A nanobody against a DUF86 domain-containing protein

A tyrosine stood on a helix of the target, a DUF86 domain-containing protein from Phaeodactylibacter xiamenensis, beside a patch of isoleucines bordered by charged residues. This was the site of a 113-residue nanobody. Every structure and outcome described here was computed, and none came from an assay.

Target sequence: MYEKKNFTYIMTILESIEKIFLYTESFEDPDRFFEANEQMNFNASQILLLVIGEEVKKIDNNLKEEHKGIPWPEISKLRNRIAHDYRSIDPNISFDIIKNYLPKLKSELVKMLDKVSFESALLIKTVNSNQYRHLKYLIDEEE

Starting nanobody: QVQLQESGGGLVQAGGSLRLSCAASGNIDSDYSAGWYRQAPGKEREFVAAIYSGGDTTYADSVKGRFTISRDNAKNTVYLQMNSLKPEDTAVYYCASLFLQYWGQGTQVTVSS

Predicted complex (target, then binder):
Amino acid sequence: MYEKKNFTYIMTILESIEKIFLYTESFEDPDRFFEANEQMNFNASQILLLVIGEEVKKIDNNLKEEHKGIPWPEISKLRNRIAHDYRSIDPNISFDIIKNYLPKLKSELVKMLDKVSFESALLIKTVNSNQYRHLKYLIDEEE
Amino acid sequence: QVQLQESGGGLVQAGGSLRLSCAASGNIDSDYSAGWYRQAPGKEREFVAAIYSGGDTTYADSVKGRFTISRDNAKNTVYLQMNSLKPEDTAVYYCASLFLQYWGQGTQVTVSS
Repeated sequence: MYEKKNFTYIMTILESIEKIFLYTESFEDPDRFFEANEQMNFNASQILLLVIGEEVKKIDNNLKEEHKGIPWPEISKLRNRIAHDYRSIDPNISFDIIKNYLPKLKSELVKMLDKVSFESALLIKTVNSNQYRHLKYLIDEEE
Repeated sequence: QVQLQESGGGLVQAGGSLRLSCAASGNIDSDYSAGWYRQAPGKEREFVAAIYSGGDTTYADSVKGRFTISRDNAKNTVYLQMNSLKPEDTAVYYCASLFLQYWGQGTQVTVSS
């Protein structure tokens, strides 16, 4: 089992992913996504992608090595692009990552959470908080 | 610094095939997550296909079953095999590194009826 600090990193990433899904669920077209609400949905999604890129750096390297199907270095480098060259971020590429890739990242992070040492009470308390309420599926009963 | 260079474009009759190549050089992993996009005159750039470093692929509905994205990691090259080409596939085709957001300069594909 990996150290408890990884719980915080993984939960931060999962919460960011769920918020991105909320900000993008009504769009099927990257141009409409980009232009909506004076770019508010696009800009908010980019900030959360930046958060994801930062938090993946903090996850234990051995834990990431058990999940090699995830492009951990590329996700980290996306953070640098957003932070330092925001004008170069292409809405088409960002939309494709959000719609086609983030669901796979979410699924893998849920599996990784099972390998992290934390008290069940901490998870229950966290997902019952307002900030993490969209992660309640983590405490759903297995069929 | 990363450079992406497309090749393999050209003129082809409807129903024909072409294979596009995207060679990558510079500080980039050979299994980088790559995509193909295209832009016809007077239209916006649109997604065609992607291959992620884990091997998963995605395709636009308009090209499913006709186009195949693949890679040769030893050559640091990504391919787009385009079969059963239609005049509406006429466009400049661009390759991109998805997470790094580098773009190639494009290669013209023209499908004549």

Numbering runs sequentially along each chain, not by an antibody scheme. The tyrosine, target Tyr101, met binder Tyr52 of CDR2 and Phe99 of CDR3, while framework Tyr37 and Trp103 covered target Ile93. Each mutant was compared with the baseline, the best design up to that point.

For Y32F with S33T, both in CDR1, the model expected binding to fall. Position 32 only brushed target Glu74, with or without its hydroxyl, and Thr33 kept the backbone and side-chain hydrogen bonds that serine had made to that glutamate. The contacts left the decline unexplained.

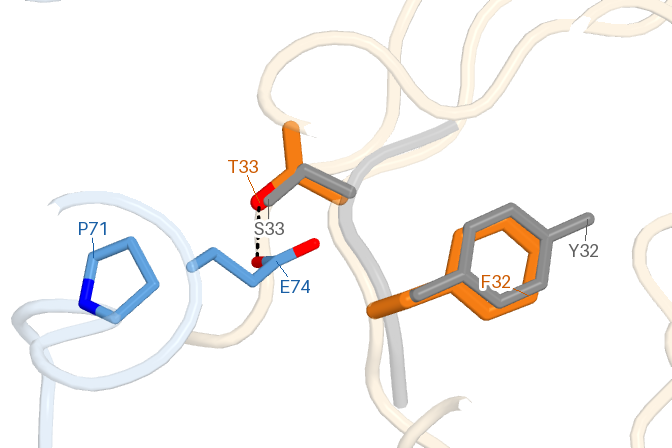
S33T and Y32F near target Pro71 and Glu74, with old side chains in gray, new ones in orange and target residues in blue. Only one of the repeated predictions is pictured each time, with dashes for its possible hydrogen bonds; a bond that most other predictions lack is treated as absent in the text.

The Y32F and S53G changes together seemed to help predicted binding. Phe32 still grazed target Glu74, and Gly53 in CDR2 added a faint contact with target Gly69 to those with Pro71 and Glu74. Glycine may have let the loop settle more comfortably, although neither edit was isolated. Both entered the baseline.

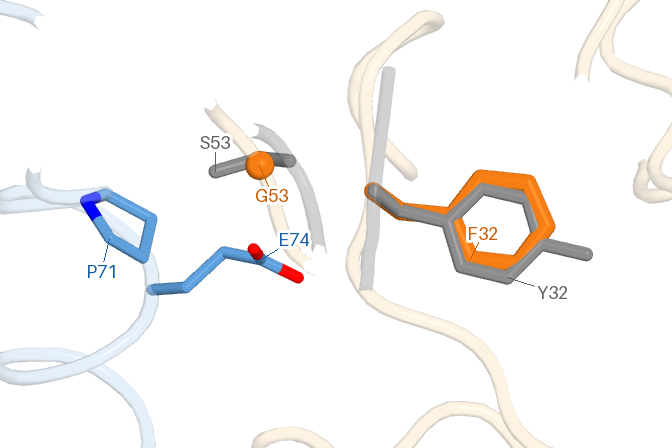
S53G and Y32F near target Pro71 and Glu74.

With S33T alone, the binder was predicted to bind much less readily. Both hydrogen bonds to target Glu74 again survived. Threonine differs from serine by a methyl group on the beta carbon, so the site may have had little room for a branch.

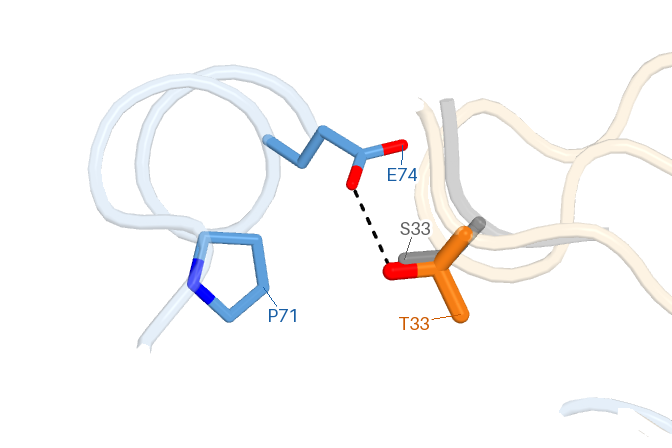
S33T near target Pro71 and Glu74.

F32Y with S33T made the computed binding far worse. Contacts with target Glu74 were unchanged, though binder Asp56 stopped packing against target Lys104. Restoring the tyrosine did not rescue Thr33.

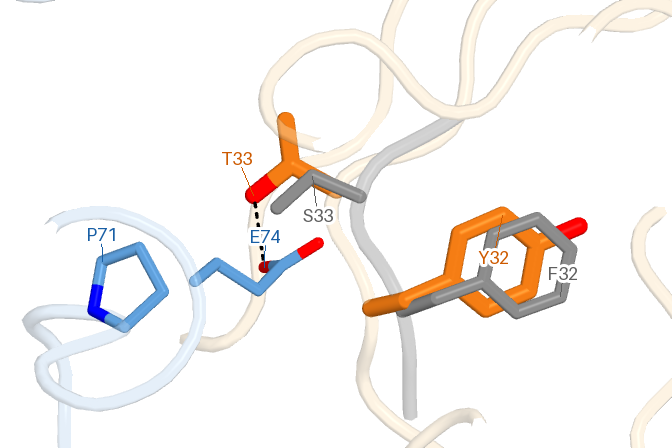
S33T and F32Y near target Pro71 and Glu74.

For F99L with Q101R, in CDR3, the model expected binding to fall steeply. Phe99 had lain against target Glu74, Ile75, Leu78, Ile97 and Tyr101, while Gln101 had touched target Arg81, Ile89 and Ile93 and hydrogen-bonded to the Asp90 backbone. The mutant could not be placed reliably. Leucine may have underfilled the hydrophobic patch, or the new arginine may have been repelled by Arg81.

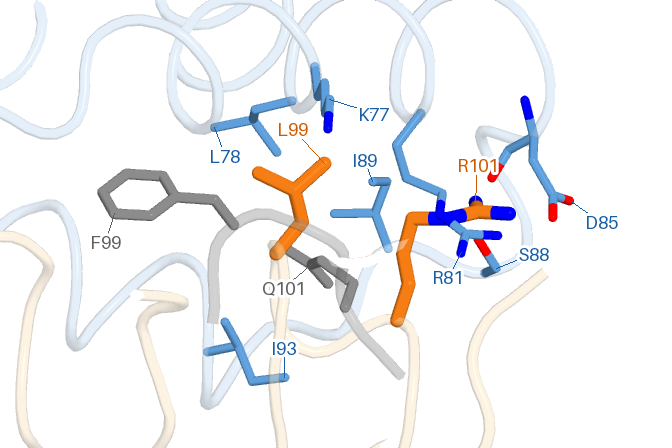
F99L and Q101R, laid onto the earlier design's pose, near target Lys77, Leu78, Arg81, Ile89 and Ile93.

The L100T change, in CDR3, appeared to improve predicted binding. Like leucine, threonine rested on target Lys77 and hydrogen-bonded to Arg81 through its backbone. No contact was gained, but a small polar side chain plausibly suited these charged surroundings better. The edit was carried forward.

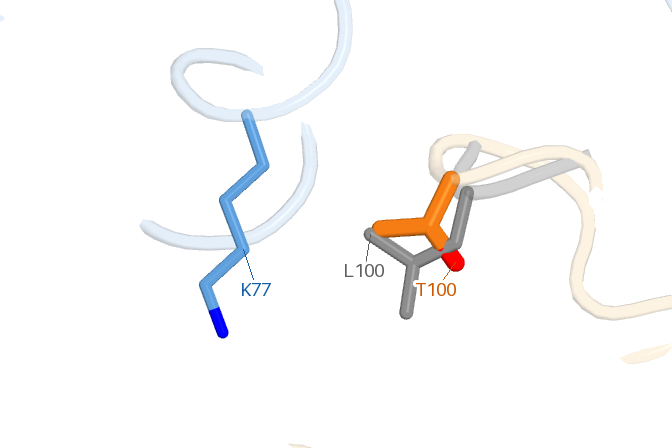
L100T beside target Lys77.

Carrying G53S and T58S in CDR2, the binder was expected to bind less readily. Ser53 gave up the faint contact with target Gly69, and Ser58 only skimmed target Asn100, against which threonine had packed. Either loss could have mattered.

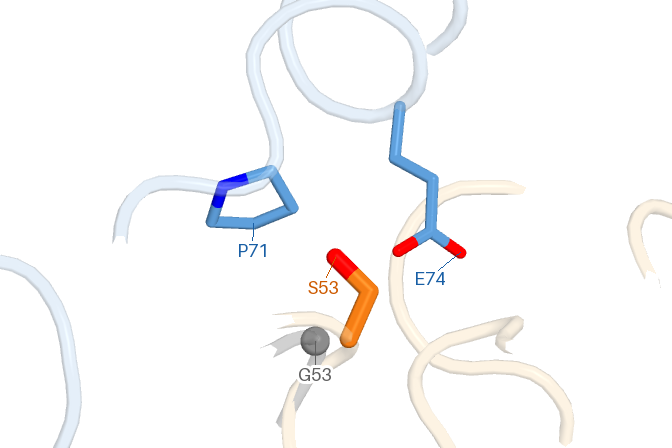
G53S near target Pro71 and Glu74.

Y52K made the modelled binding much worse. Lysine still lay against target Tyr101, but binder Tyr37 lost its hydrogen bond and packing with target Asp96. A flexible, charged chain was probably a poor substitute for a ring beside the target's tyrosine.

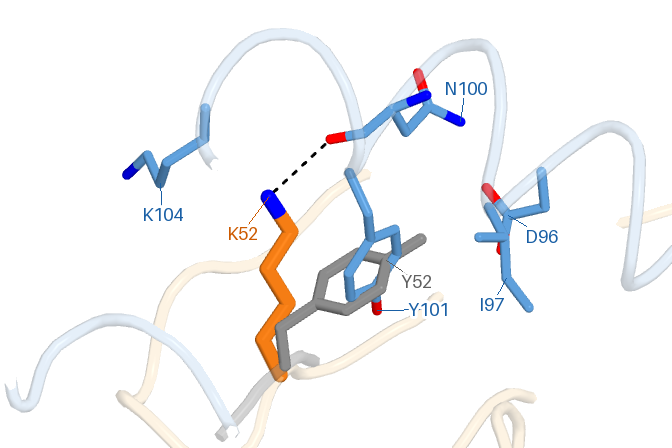
Y52K near target Asp96, Ile97, Asn100, Tyr101 and Lys104.

For S33A with S97W, the model expected a large drop in binding. Ala33 kept the backbone hydrogen bond to target Glu74 but had no hydroxyl for the second. In CDR3, Trp97 traded a marginal contact with target Ile93 for one with Glu74. Binder Tyr37 and Tyr102 also stopped packing on target Asn92 and Arg81, respectively, suggesting that the bulky indole disturbed the fit.

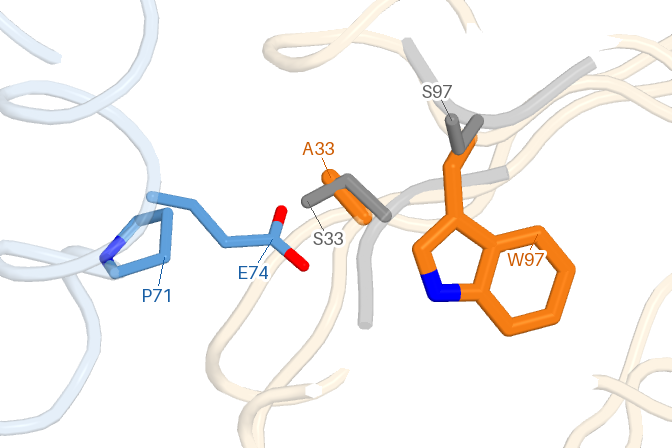
S33A and S97W near target Pro71 and Glu74.

The T58H and L98V changes seemed to strengthen predicted binding. His58 added a hydrogen bond to the existing packing on target Asn100, and in CDR3 Val98 lay against target Ile97, whereas leucine had met Ile93. Target Asp96 switched its hydrogen bond from binder Tyr37, which also ceased packing there, to binder Tyr52. The gain belonged to the pair, and both joined the baseline.

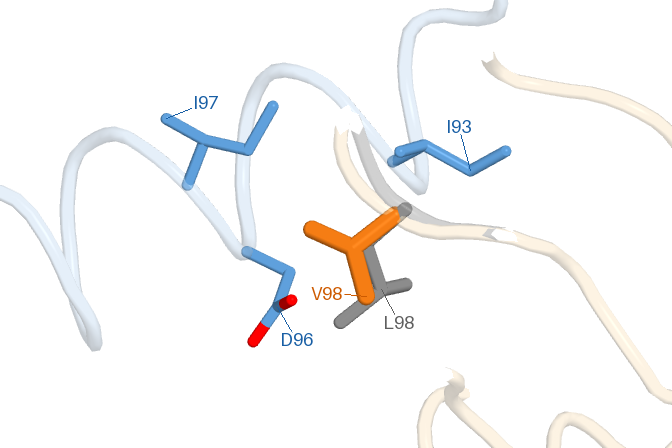
L98V near target Ile93, Asp96 and Ile97.

With F32L and Y52G, the binder was predicted to bind far less readily. Leu32 remained peripheral to target Glu74. Gly52 lost the tyrosine's bond to target Asp96 and most contact with Tyr101, which binder Val98 now touched. The missing ring was the likelier cause.

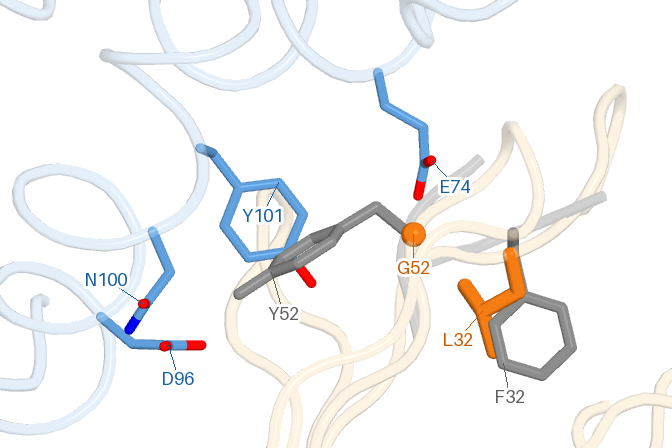
Y52G and F32L near target Glu74, Asp96, Asn100 and Tyr101.

A50I with G54S, in CDR2, made the computed binding much worse. Ala50 had grazed target Asp96, but isoleucine found no lasting partner, while Ser54 pressed more closely on target Gly69 than glycine had. The contacts offered no clear cause, though the loop may have needed small residues.

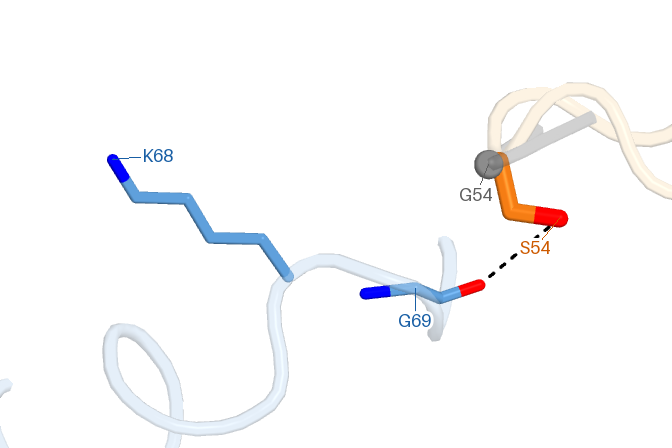
G54S near target Lys68 and Gly69.

For S33H with T100D, the model expected binding to fall sharply. His33 packed on target Pro71 and lost the side-chain hydrogen bond to Glu74, while binder Phe99 left Pro71 and gained target Leu78. Asp100 kept threonine's contacts but formed no salt bridge with target Lys77 or Arg81. New bonds from binder Arg45 to target Asp90 and Asn92 did not compensate. The result was consistent with a cramped position 33.

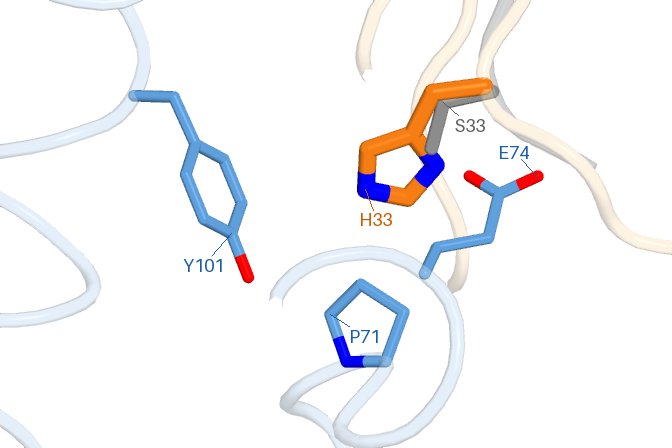
S33H near target Pro71, Glu74 and Tyr101.

The N27D and Y52V changes appeared to hurt predicted binding. In CDR1, Asp27 turned a slight contact with target Lys77 into a salt bridge, and binder Asp29 reached target Pro73. Val52 still touched target Tyr101 but lost both bond and packing with Asp96, which probably outweighed those gains.

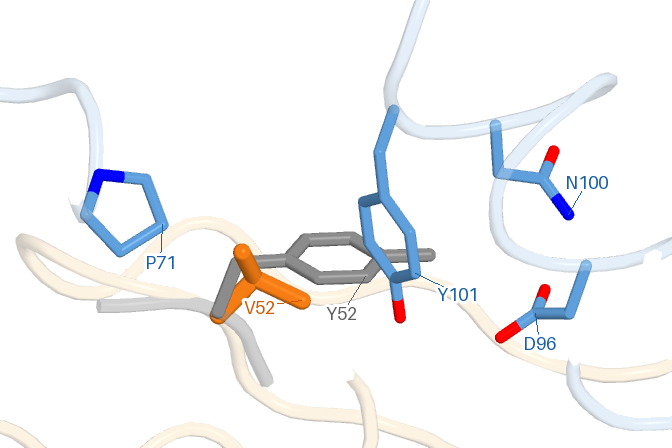
Y52V near target Pro71, Asp96, Asn100 and Tyr101.

Given H58Y, the binder was expected to bind about as before. Tyrosine also packed on target Asn100, now hydrogen-bonding to its backbone. Target Asp96 returned its hydrogen bond from binder Tyr52 to Tyr37, and binder Phe99 gained target Leu78. Either polar ring apparently served, and His58 stayed.

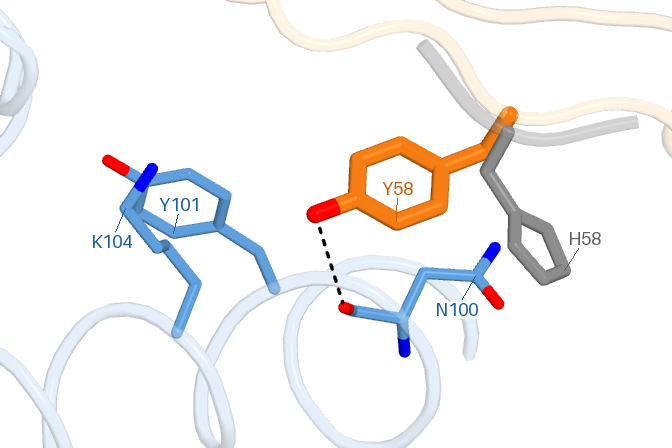
H58Y near target Asn100, Tyr101 and Lys104.

Y52V with V98L made the modelled binding far worse. Val52 again lost target Asp96, although binder Tyr37 regained a hydrogen bond to it. Leu98 only brushed target Ile93 and Ile97, giving up valine's packing on the latter. The two losses may have compounded.

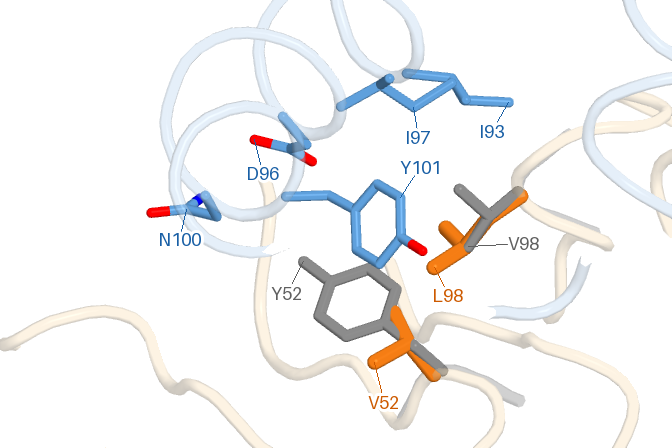
Y52V and V98L near target Ile93, Asp96, Ile97, Asn100 and Tyr101.

For Q101H, the model expected binding to hold roughly steady. Histidine preserved the packing on target Ile89 and Ile93 and the bond to the Asp90 backbone, so it seemed able to do glutamine's job. Added packing on Asp90 and a bond from binder Tyr37 to the backbone of target Asn92 brought no clear benefit, and Gln101 remained.

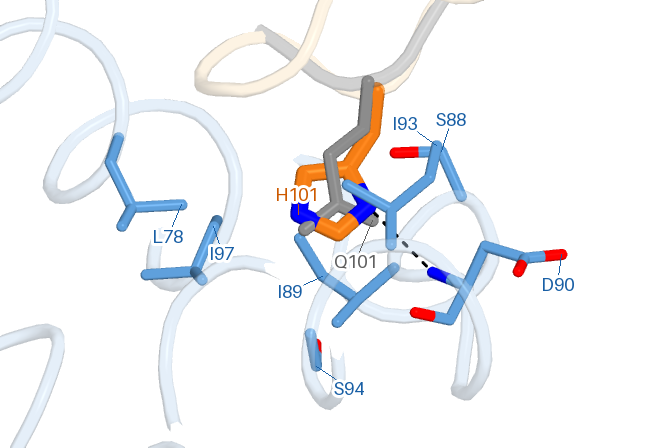
Q101H near target Ile89, Asp90 and Ile93.

The F32V and A96M changes seemed to hurt predicted binding badly. Val32 still grazed target Glu74, and Met96, at the base of CDR3, packed on target Ile93 as alanine had. Binder Asn27 and Ser30 gained contacts with target Lys77 and Pro73, respectively. Crowding by methionine or a shift in CDR1 was possible, but the contacts did not settle it.

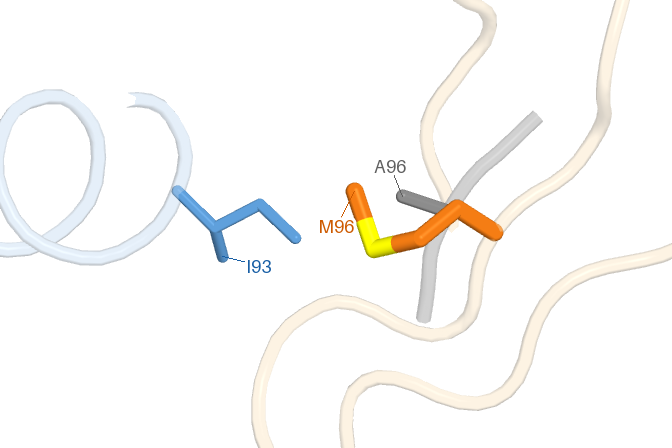
A96M beside target Ile93.

The best design overall carried Y32F, S53G, T58H, L98V and L100T. Its interface was modelled with confidence, and it was predicted to bind far better than the starting nanobody.

Final nanobody: QVQLQESGGGLVQAGGSLRLSCAASGNIDSDFSAGWYRQAPGKEREFVAAIYGGGDTHYADSVKGRFTISRDNAKNTVYLQMNSLKPEDTAVYYCASVFTQYWGQGTQVTVSS

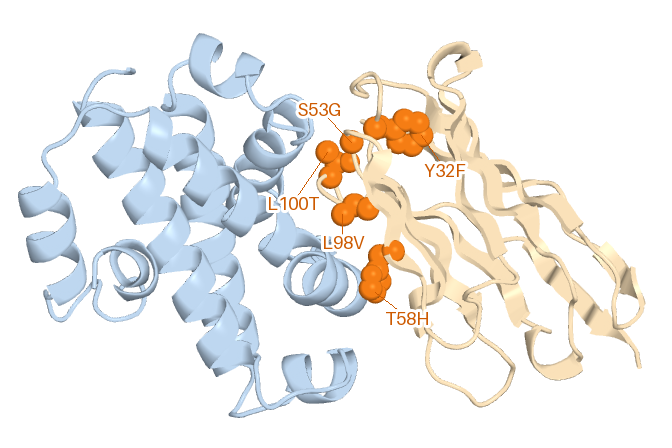
The whole final complex, with the target in pale blue, the binder in pale orange and side chains that differ from the start as orange spheres.

For this target, the predictions favored hydrophobic cover over Ile75, Ile93, Ile97 and Tyr101, supplied by binder Phe99, Val98, Ala96, Tyr37 and Trp103, with well-fitted polar groups around it. These were Ser33 for target Glu74, Tyr52 for target Asp96 and Tyr101, histidine or tyrosine at binder position 58 for target Asn100, Thr100 beside target Lys77 and Arg81, and glutamine or histidine at binder position 101 for the target's Asp90 backbone. Binder Asp29 and Asp56 made salt bridges with target Lys77 and Lys104, though neither was varied.

The predictions argued against replacing binder Ser33 or Tyr52, since every mutant that did so fared worse. They also disfavored F99L with Q101R, extra bulk at binder positions 50, 54, 96 and 97, and loss of the ring at 32, although those edits were seen only in pairs. Additional contacts, even salt bridges, did not by themselves improve predicted binding.